# Mutational analysis of a minibinder against an Algoriphagus DUF4377 domain-containing protein

The target was a DUF4377 domain-containing protein from Algoriphagus.

Target sequence: MKSLFILFIALLFFTSCADDPEPDGVLIRVENNSEVDFKDVIVNSGSGDVAFGTIRDGKKSNYMAFESAYRYGFVSLLADEKELRIQPRDYVGETPLEIGFYTYKLGVITSNTGSPNLTLELVIDN

Starting binder sequence: QPLSPKEMFRLFAEALQRLRDAGASEEAIRRLEALFRRLFARFGDDPEKRERFERWFRRLIRRVLQ

All structures and binding outcomes described here were predicted computationally, and none was measured.

## 1. Leu35 to Met and Leu39 to Met

In the starting binder, the first template, both leucines lay on helix 2: Leu35 against target Gly25 and Ala65, and Leu39 against target Ile99. Changing both to Met was predicted to strengthen binding greatly, and this design became the template.

Met35 added contacts with target Val26 and Leu27, and Met39 with target Asp24 and Gly25. Binder Arg38 gained a salt bridge to target Asp24 and binder Trp56 a hydrogen bond to the target Gly25 backbone, while binder Arg42 lost its salt bridge to target Glu22. Long, flexible methionine probably fitted this loop more closely, although the two mutations were not separated.

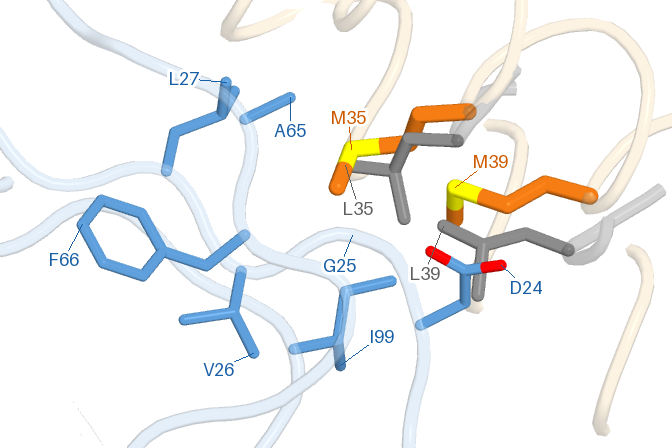
Leu35 to Met and Leu39 to Met (old side chains gray, new orange), with target residues including Asp24, Gly25, Leu27, Ala65 and Ile99 in blue. Here and below, any dashes link polar atoms that lie close in one sampled model; the text follows the consensus of the predictions, so the two can differ.

## 2. Met35 to Trp and Arg59 to Val

Met35 touched target Gly25, Val26, Leu27 and Ala65, while Arg59, on helix 3, rested on target Phe101. The calculation strongly disfavored the pair and gave no reliable binding pose. Tryptophan may have been too bulky, or valine too short to reach Phe101.

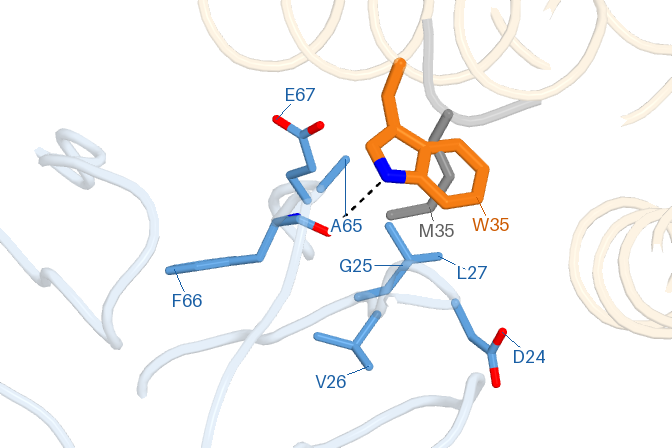
Met35 to Trp beside target Gly25, Val26, Leu27 and Ala65.

## 3. Ala24 to Thr and Leu60 to Met

Ala24, in a binder loop, grazed target Asn62, and Leu60, on helix 3, lay against target Phe101. These mutations were computed to be unfavorable. Thr24 and Met60 kept the same partners, so the contacts did not explain the decline.

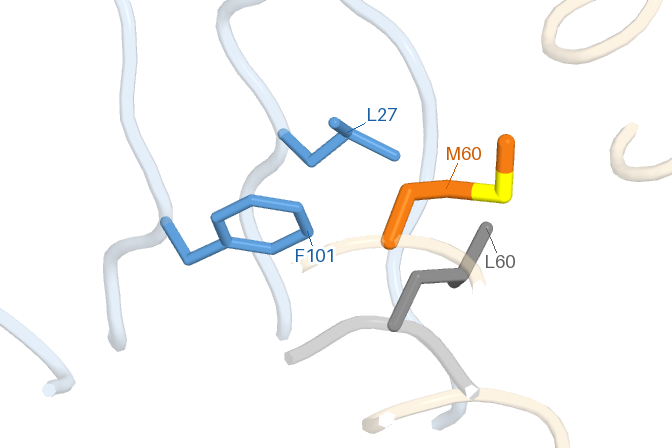
Leu60 to Met near target Leu27 and Phe101.

## 4. Ala24 to Met and Phe43 to Tyr

Ala24 made only marginal contact with target Asn62, and Phe43, on helix 2, had no consistent target partner. The design was favored by the calculation and became the template.

Met24 now packed against target Met64, which binder Ala28 no longer did, while Tyr43 still had no consistent partner. Among other shifts, binder Leu32 met target Ala65 and binder Arg52 met target Ile99. The nonpolar reach of Met24 was a plausible cause, but a contribution from Tyr43 could not be excluded.

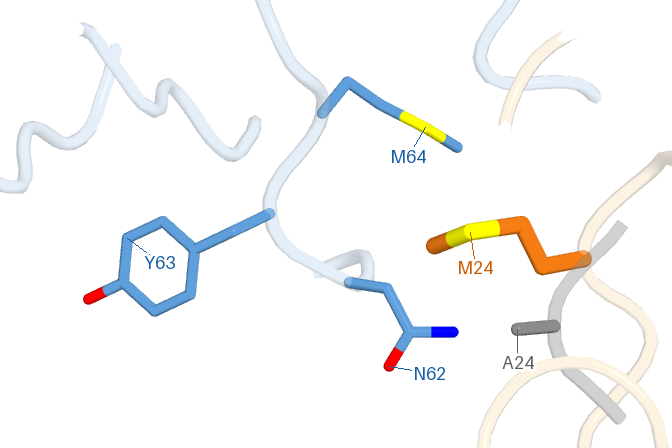
Ala24 to Met beside target Asn62, Tyr63 and Met64.

## 5. Arg38 to His and Trp56 to Asn

Arg38 formed a salt bridge with target Asp24. Trp56, on helix 3, covered target Gly25, Leu27, Ile99 and Phe101 and hydrogen-bonded to the Gly25 backbone. Binding was predicted to weaken sharply, and the binder could not be placed reliably. Small, polar asparagine probably left the hydrophobic patch uncovered, and mostly neutral histidine would replace the salt bridge poorly.

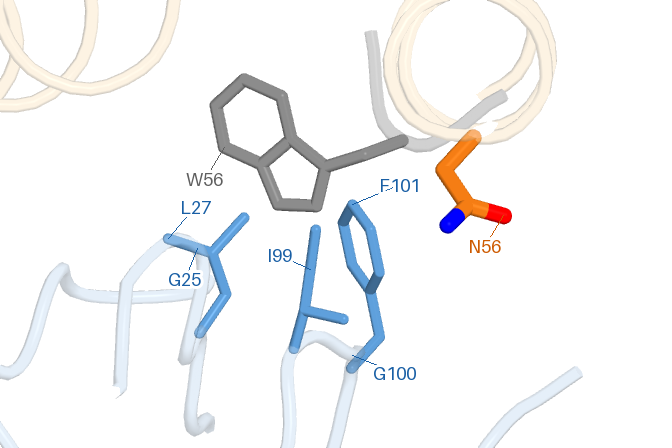
Trp56 to Asn, overlaid on the template pose, with target Gly25, Leu27, Ile99 and Phe101.

## 6. Leu19 to Asp and Arg52 to Lys

Leu19, on helix 1, brushed target Asn62, and Arg52, on helix 3, leaned on target Ile99. The combination was computed to be highly unfavorable, with no dependable pose. Such modest contacts did not explain this, though a charge at position 19 may have disturbed the binder's own packing.

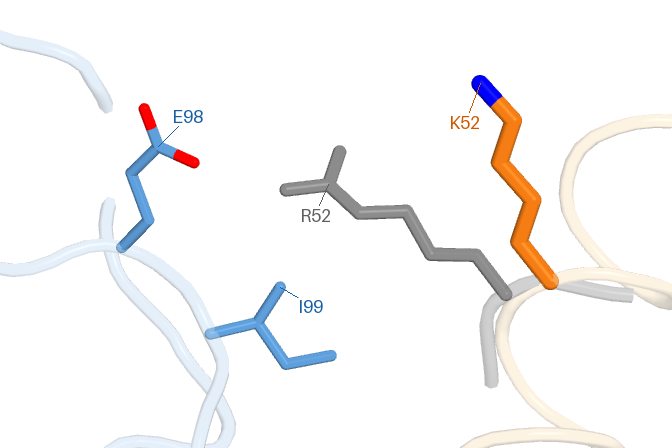
Arg52 to Lys, overlaid on the template pose, with target Glu98 and Ile99.

## 7. Trp56 to Met and Arg59 to Trp

Trp56 spanned target Gly25, Leu27, Ile99 and Phe101, while Arg59 touched target Phe101 and hydrogen-bonded to the target Asp125 backbone. This design was heavily disfavored by the calculation, and its binding geometry was uncertain. Methionine lacks the broad ring and hydrogen-bond donor of tryptophan, and a tryptophan one turn along apparently did not compensate.

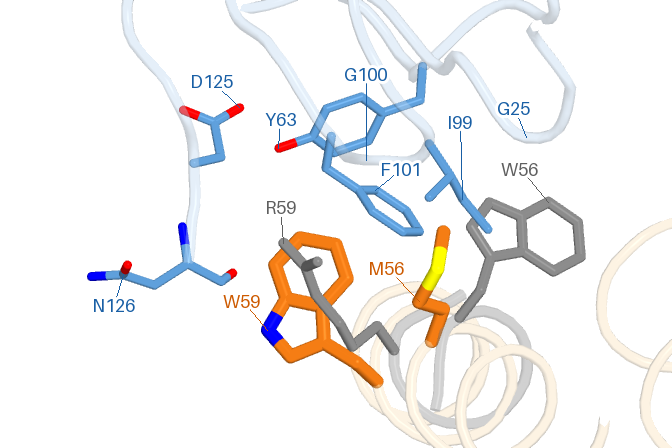
Trp56 to Met and Arg59 to Trp, overlaid on the template pose, with target Gly25, Ile99, Phe101 and Asp125.

## 8. Met39 to Tyr and Arg63 to Trp

Met39 contacted target Asp24, Gly25 and Ile99. Arg63, on helix 3, sat near the like charge of target Arg29, packed against target Tyr63 and Phe101, and hydrogen-bonded to that tyrosine and the target Asn126 backbone. The mutations were predicted to weaken binding greatly.

Tyr39 kept the same partners and added a hydrogen bond to the target Gly25 backbone. Trp63 touched target Asn62 and Tyr63 but made neither of arginine's hydrogen bonds, and binder Met24, Arg38 and Arg52 lost contacts. These losses probably outweighed the new bonds and any relief of charge repulsion.

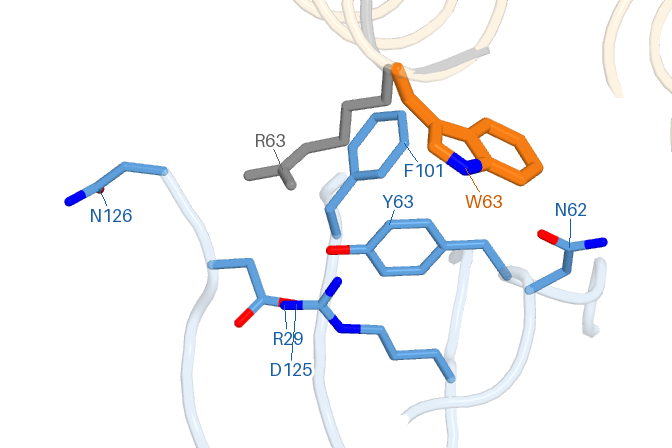
Arg63 to Trp among target Arg29, Asn62, Tyr63, Phe101 and Asn126.

## 9. Met35 to Tyr and Arg59 to Leu

Met35 lay against target Gly25, Leu27 and Ala65, and Arg59 engaged target Phe101 and Asp125. The result was computed to be very unfavorable, and no trustworthy pose emerged. As in design 2, an aromatic ring at position 35 accompanied the loss of Arg59, so either crowding or missing arginine contacts could have been responsible.

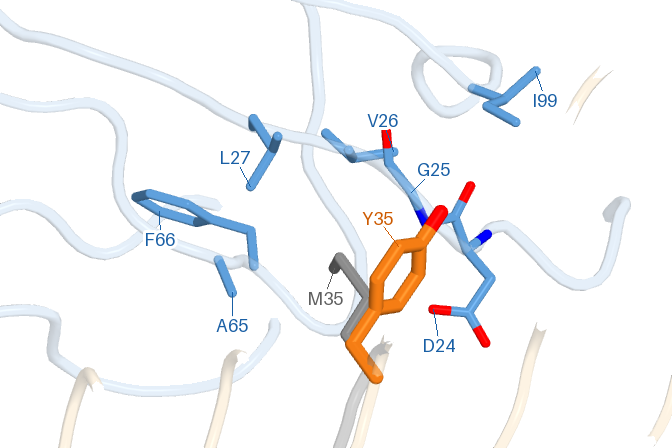
Met35 to Tyr, overlaid on the template pose, with target Gly25, Leu27 and Ala65.

## 10. Trp56 to Tyr and Arg59 to Lys

Both original residues touched target Phe101, with Trp56 hydrogen-bonded to the target backbone at Gly25 and Arg59 at Asp125. The calculation strongly disfavored the replacements and left the pose unresolved. Aromatic character and charge were retained, suggesting that exact shape or donor placement mattered at one or both positions.

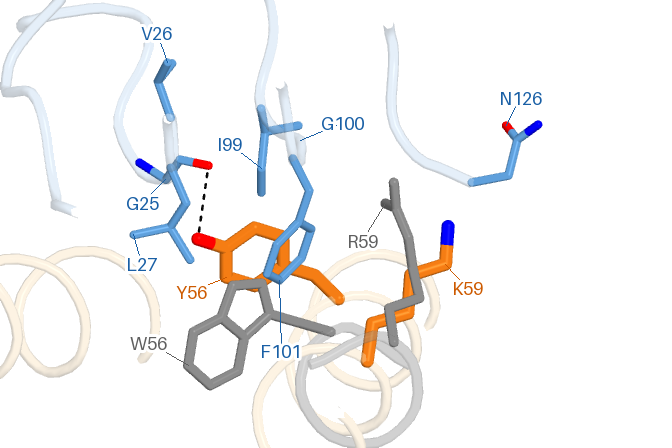
Trp56 to Tyr and Arg59 to Lys near target Gly25, Leu27, Ile99 and Phe101.

## 11. Trp56 to Leu and Arg63 to Val

Trp56 covered the patch around target Leu27 and Ile99, and Arg63 reached target Tyr63, Phe101 and Asn126. Much weaker binding was predicted, without a credible pose. Both replacements were smaller and incapable of side-chain hydrogen bonds, so hydrophobicity alone appeared insufficient.

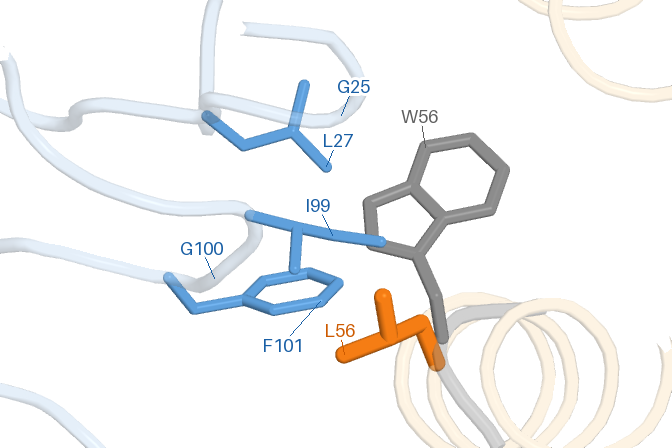
Trp56 to Leu, overlaid on the template pose, with target Gly25, Leu27, Ile99 and Phe101.

## 12. Met24 to Ser and Met39 to Leu

Met24 rested on target Met64, and Met39 on target Asp24, Gly25 and Ile99. The pair was computed to be unfavorable. Ser24 only skimmed target Asn62, and Leu39 lost target Ile99. Binder Ala28 regained target Met64, but this seemingly did not offset the shorter reach of the new side chains.

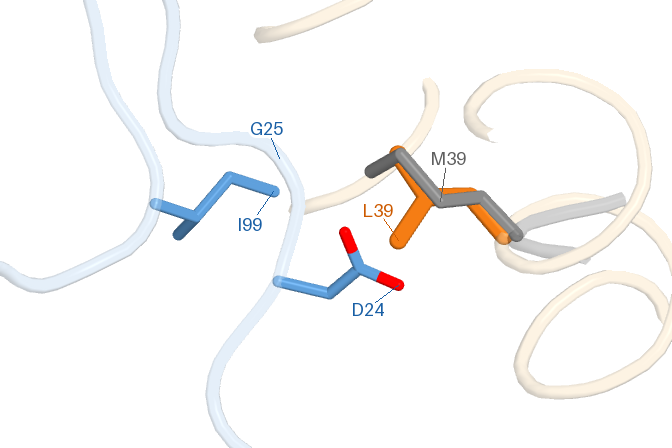
Met39 to Leu beside target Asp24, Gly25 and Ile99.

## 13. Met39 to Leu and Phe40 to Met

Met39 touched target Asp24, Gly25 and Ile99, whereas its neighbor Phe40 had no persistent target contact. The calculation disfavored this design. Leu39 kept those partners and Met40 gained none, but binder Met24 lost target Met64 and binder Leu32 lost target Ala65. Either mutation may have subtly altered how the binder sat.

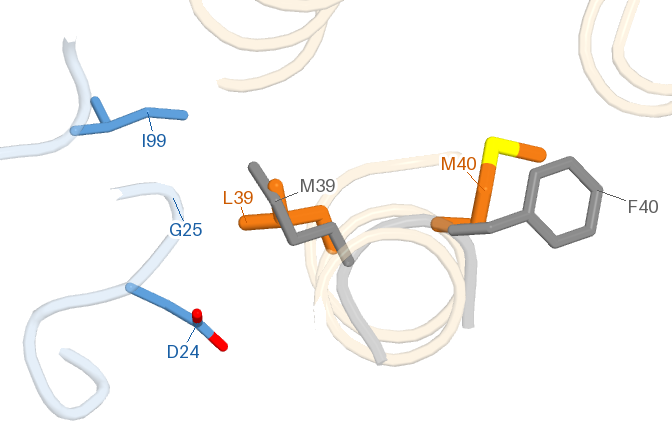
Met39 to Leu and Phe40 to Met with target Asp24, Gly25 and Ile99.

## 14. Ala22 to Thr and Arg42 to His

Ala22, on helix 1, grazed target Asn62, and Arg42, on helix 2, formed a salt bridge with target Asp24. Predicted binding was essentially unchanged, and the template was retained. Thr22 hydrogen-bonded to target Asn62, while His42 made no lasting contact. The gain and loss may have canceled, or both may have been minor.

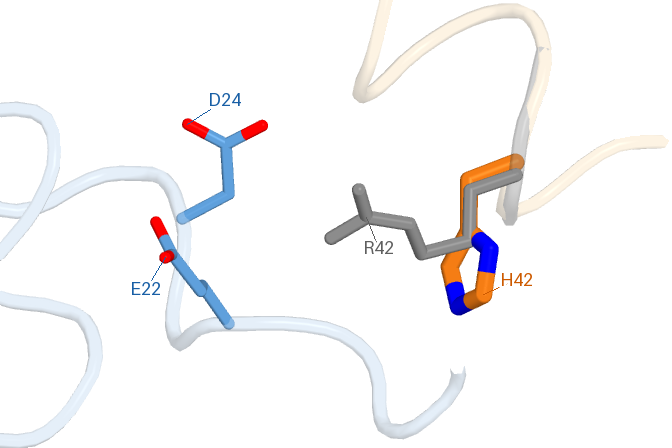
Arg42 to His near target Glu22 and Asp24.

## 15. Ala28 to Ser and Arg52 to Met

Ala28, on helix 2, scarcely reached target Met64, and Arg52 lay on target Ile99. The mutations were computed to be neutral and were not carried forward. Ser28 brushed target Ala51 and Met64, and Met52 preserved the Ile99 contact, suggesting that position 52 did not need a charge.

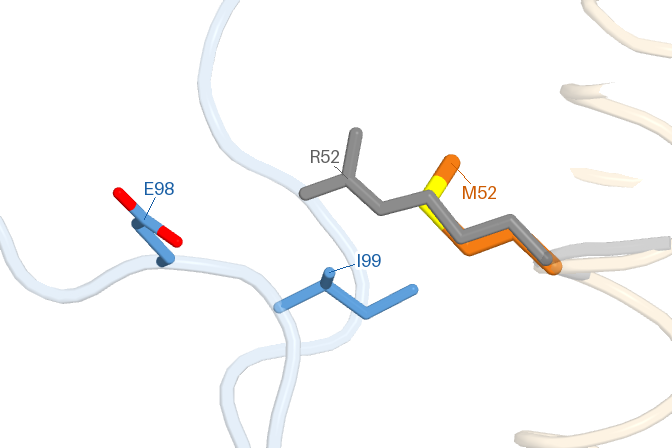
Arg52 to Met beside target Glu98 and Ile99.

## 16. Leu19 to Ile and Ala22 to Ser

Leu19 and Ala22 both lightly touched target Asn62. Their replacement was predicted to weaken binding substantially. Ser22 hydrogen-bonded to Asn62 and Ile19 had no stable target contact, changes too small to explain the result. As in design 6, losing Leu19 may have impaired packing within the binder.

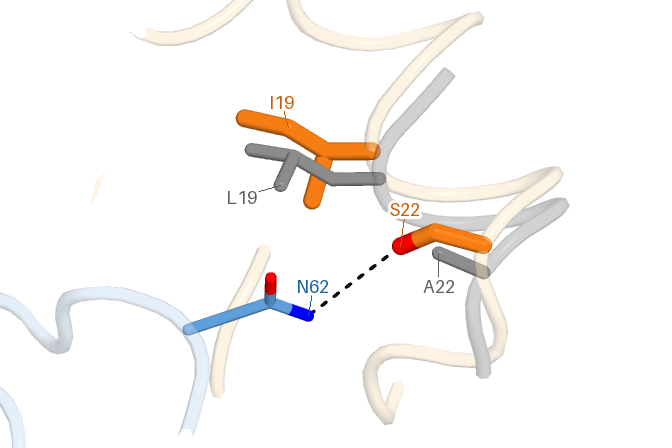
Leu19 to Ile and Ala22 to Ser near target Asn62.

## 17. Met35 to Asp and Arg63 to Leu

Met35 contacted target Gly25, Leu27 and Ala65, and Arg63 engaged target Tyr63, Phe101 and Asn126. The design was strongly disfavored by the calculation and yielded no reliable pose. Aspartate probably suited the nonpolar site near target Asp24 poorly, and leucine could not supply arginine's hydrogen bonds.

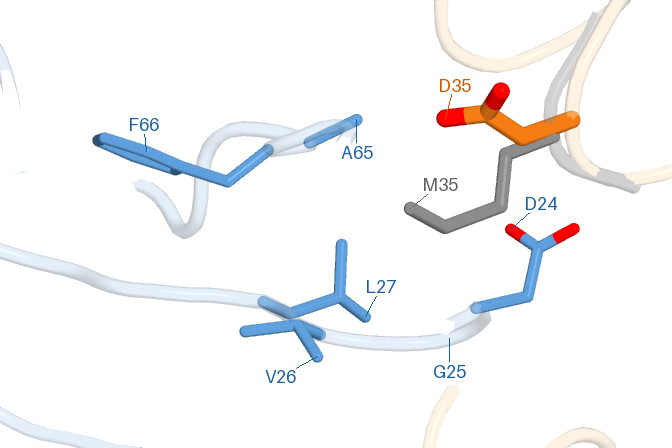
Met35 to Asp, overlaid on the template pose, with target Asp24, Gly25, Leu27 and Ala65.

## Final design and target preferences

Design 4 was the best overall and was predicted to bind far more strongly than the starting binder. It carried Ala24 to Met, Leu35 to Met, Leu39 to Met and Phe43 to Tyr.

Final binder sequence: QPLSPKEMFRLFAEALQRLRDAGMSEEAIRRLEAMFRRMFARYGDDPEKRERFERWFRRLIRRVLQ

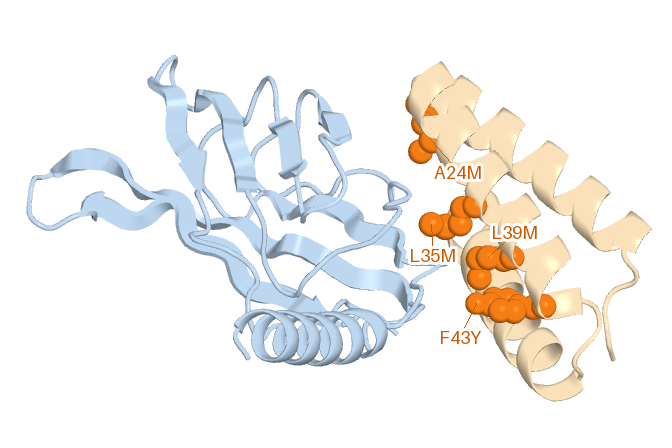
The final complex, with the target pale blue, the binder pale orange and side chains differing from the start as orange spheres.

The predictions favored an interface carried by binder helices 2 and 3. On helix 2, they preferred flexible methionines at positions 35 and 39 around target Gly25, with Arg38 pairing with target Asp24. On helix 3, they favored Trp56, which both covered target Leu27, Ile99 and Phe101 and hydrogen-bonded to the backbone. Binder Leu60, Arg59 and Arg63 also lay against target Phe101, the arginines bonding to the target's C-terminal backbone. Binder Met24 extended the nonpolar contact to target Met64.

The calculation disfavored designs that replaced binder Trp56, Arg59, Arg63 or Leu19, or put an aromatic or acidic residue at position 35, whereas positions 28, 42 and 52 tolerated the changes in designs 14 and 15. Because every design combined two mutations, these predicted preferences for individual positions remain inferences.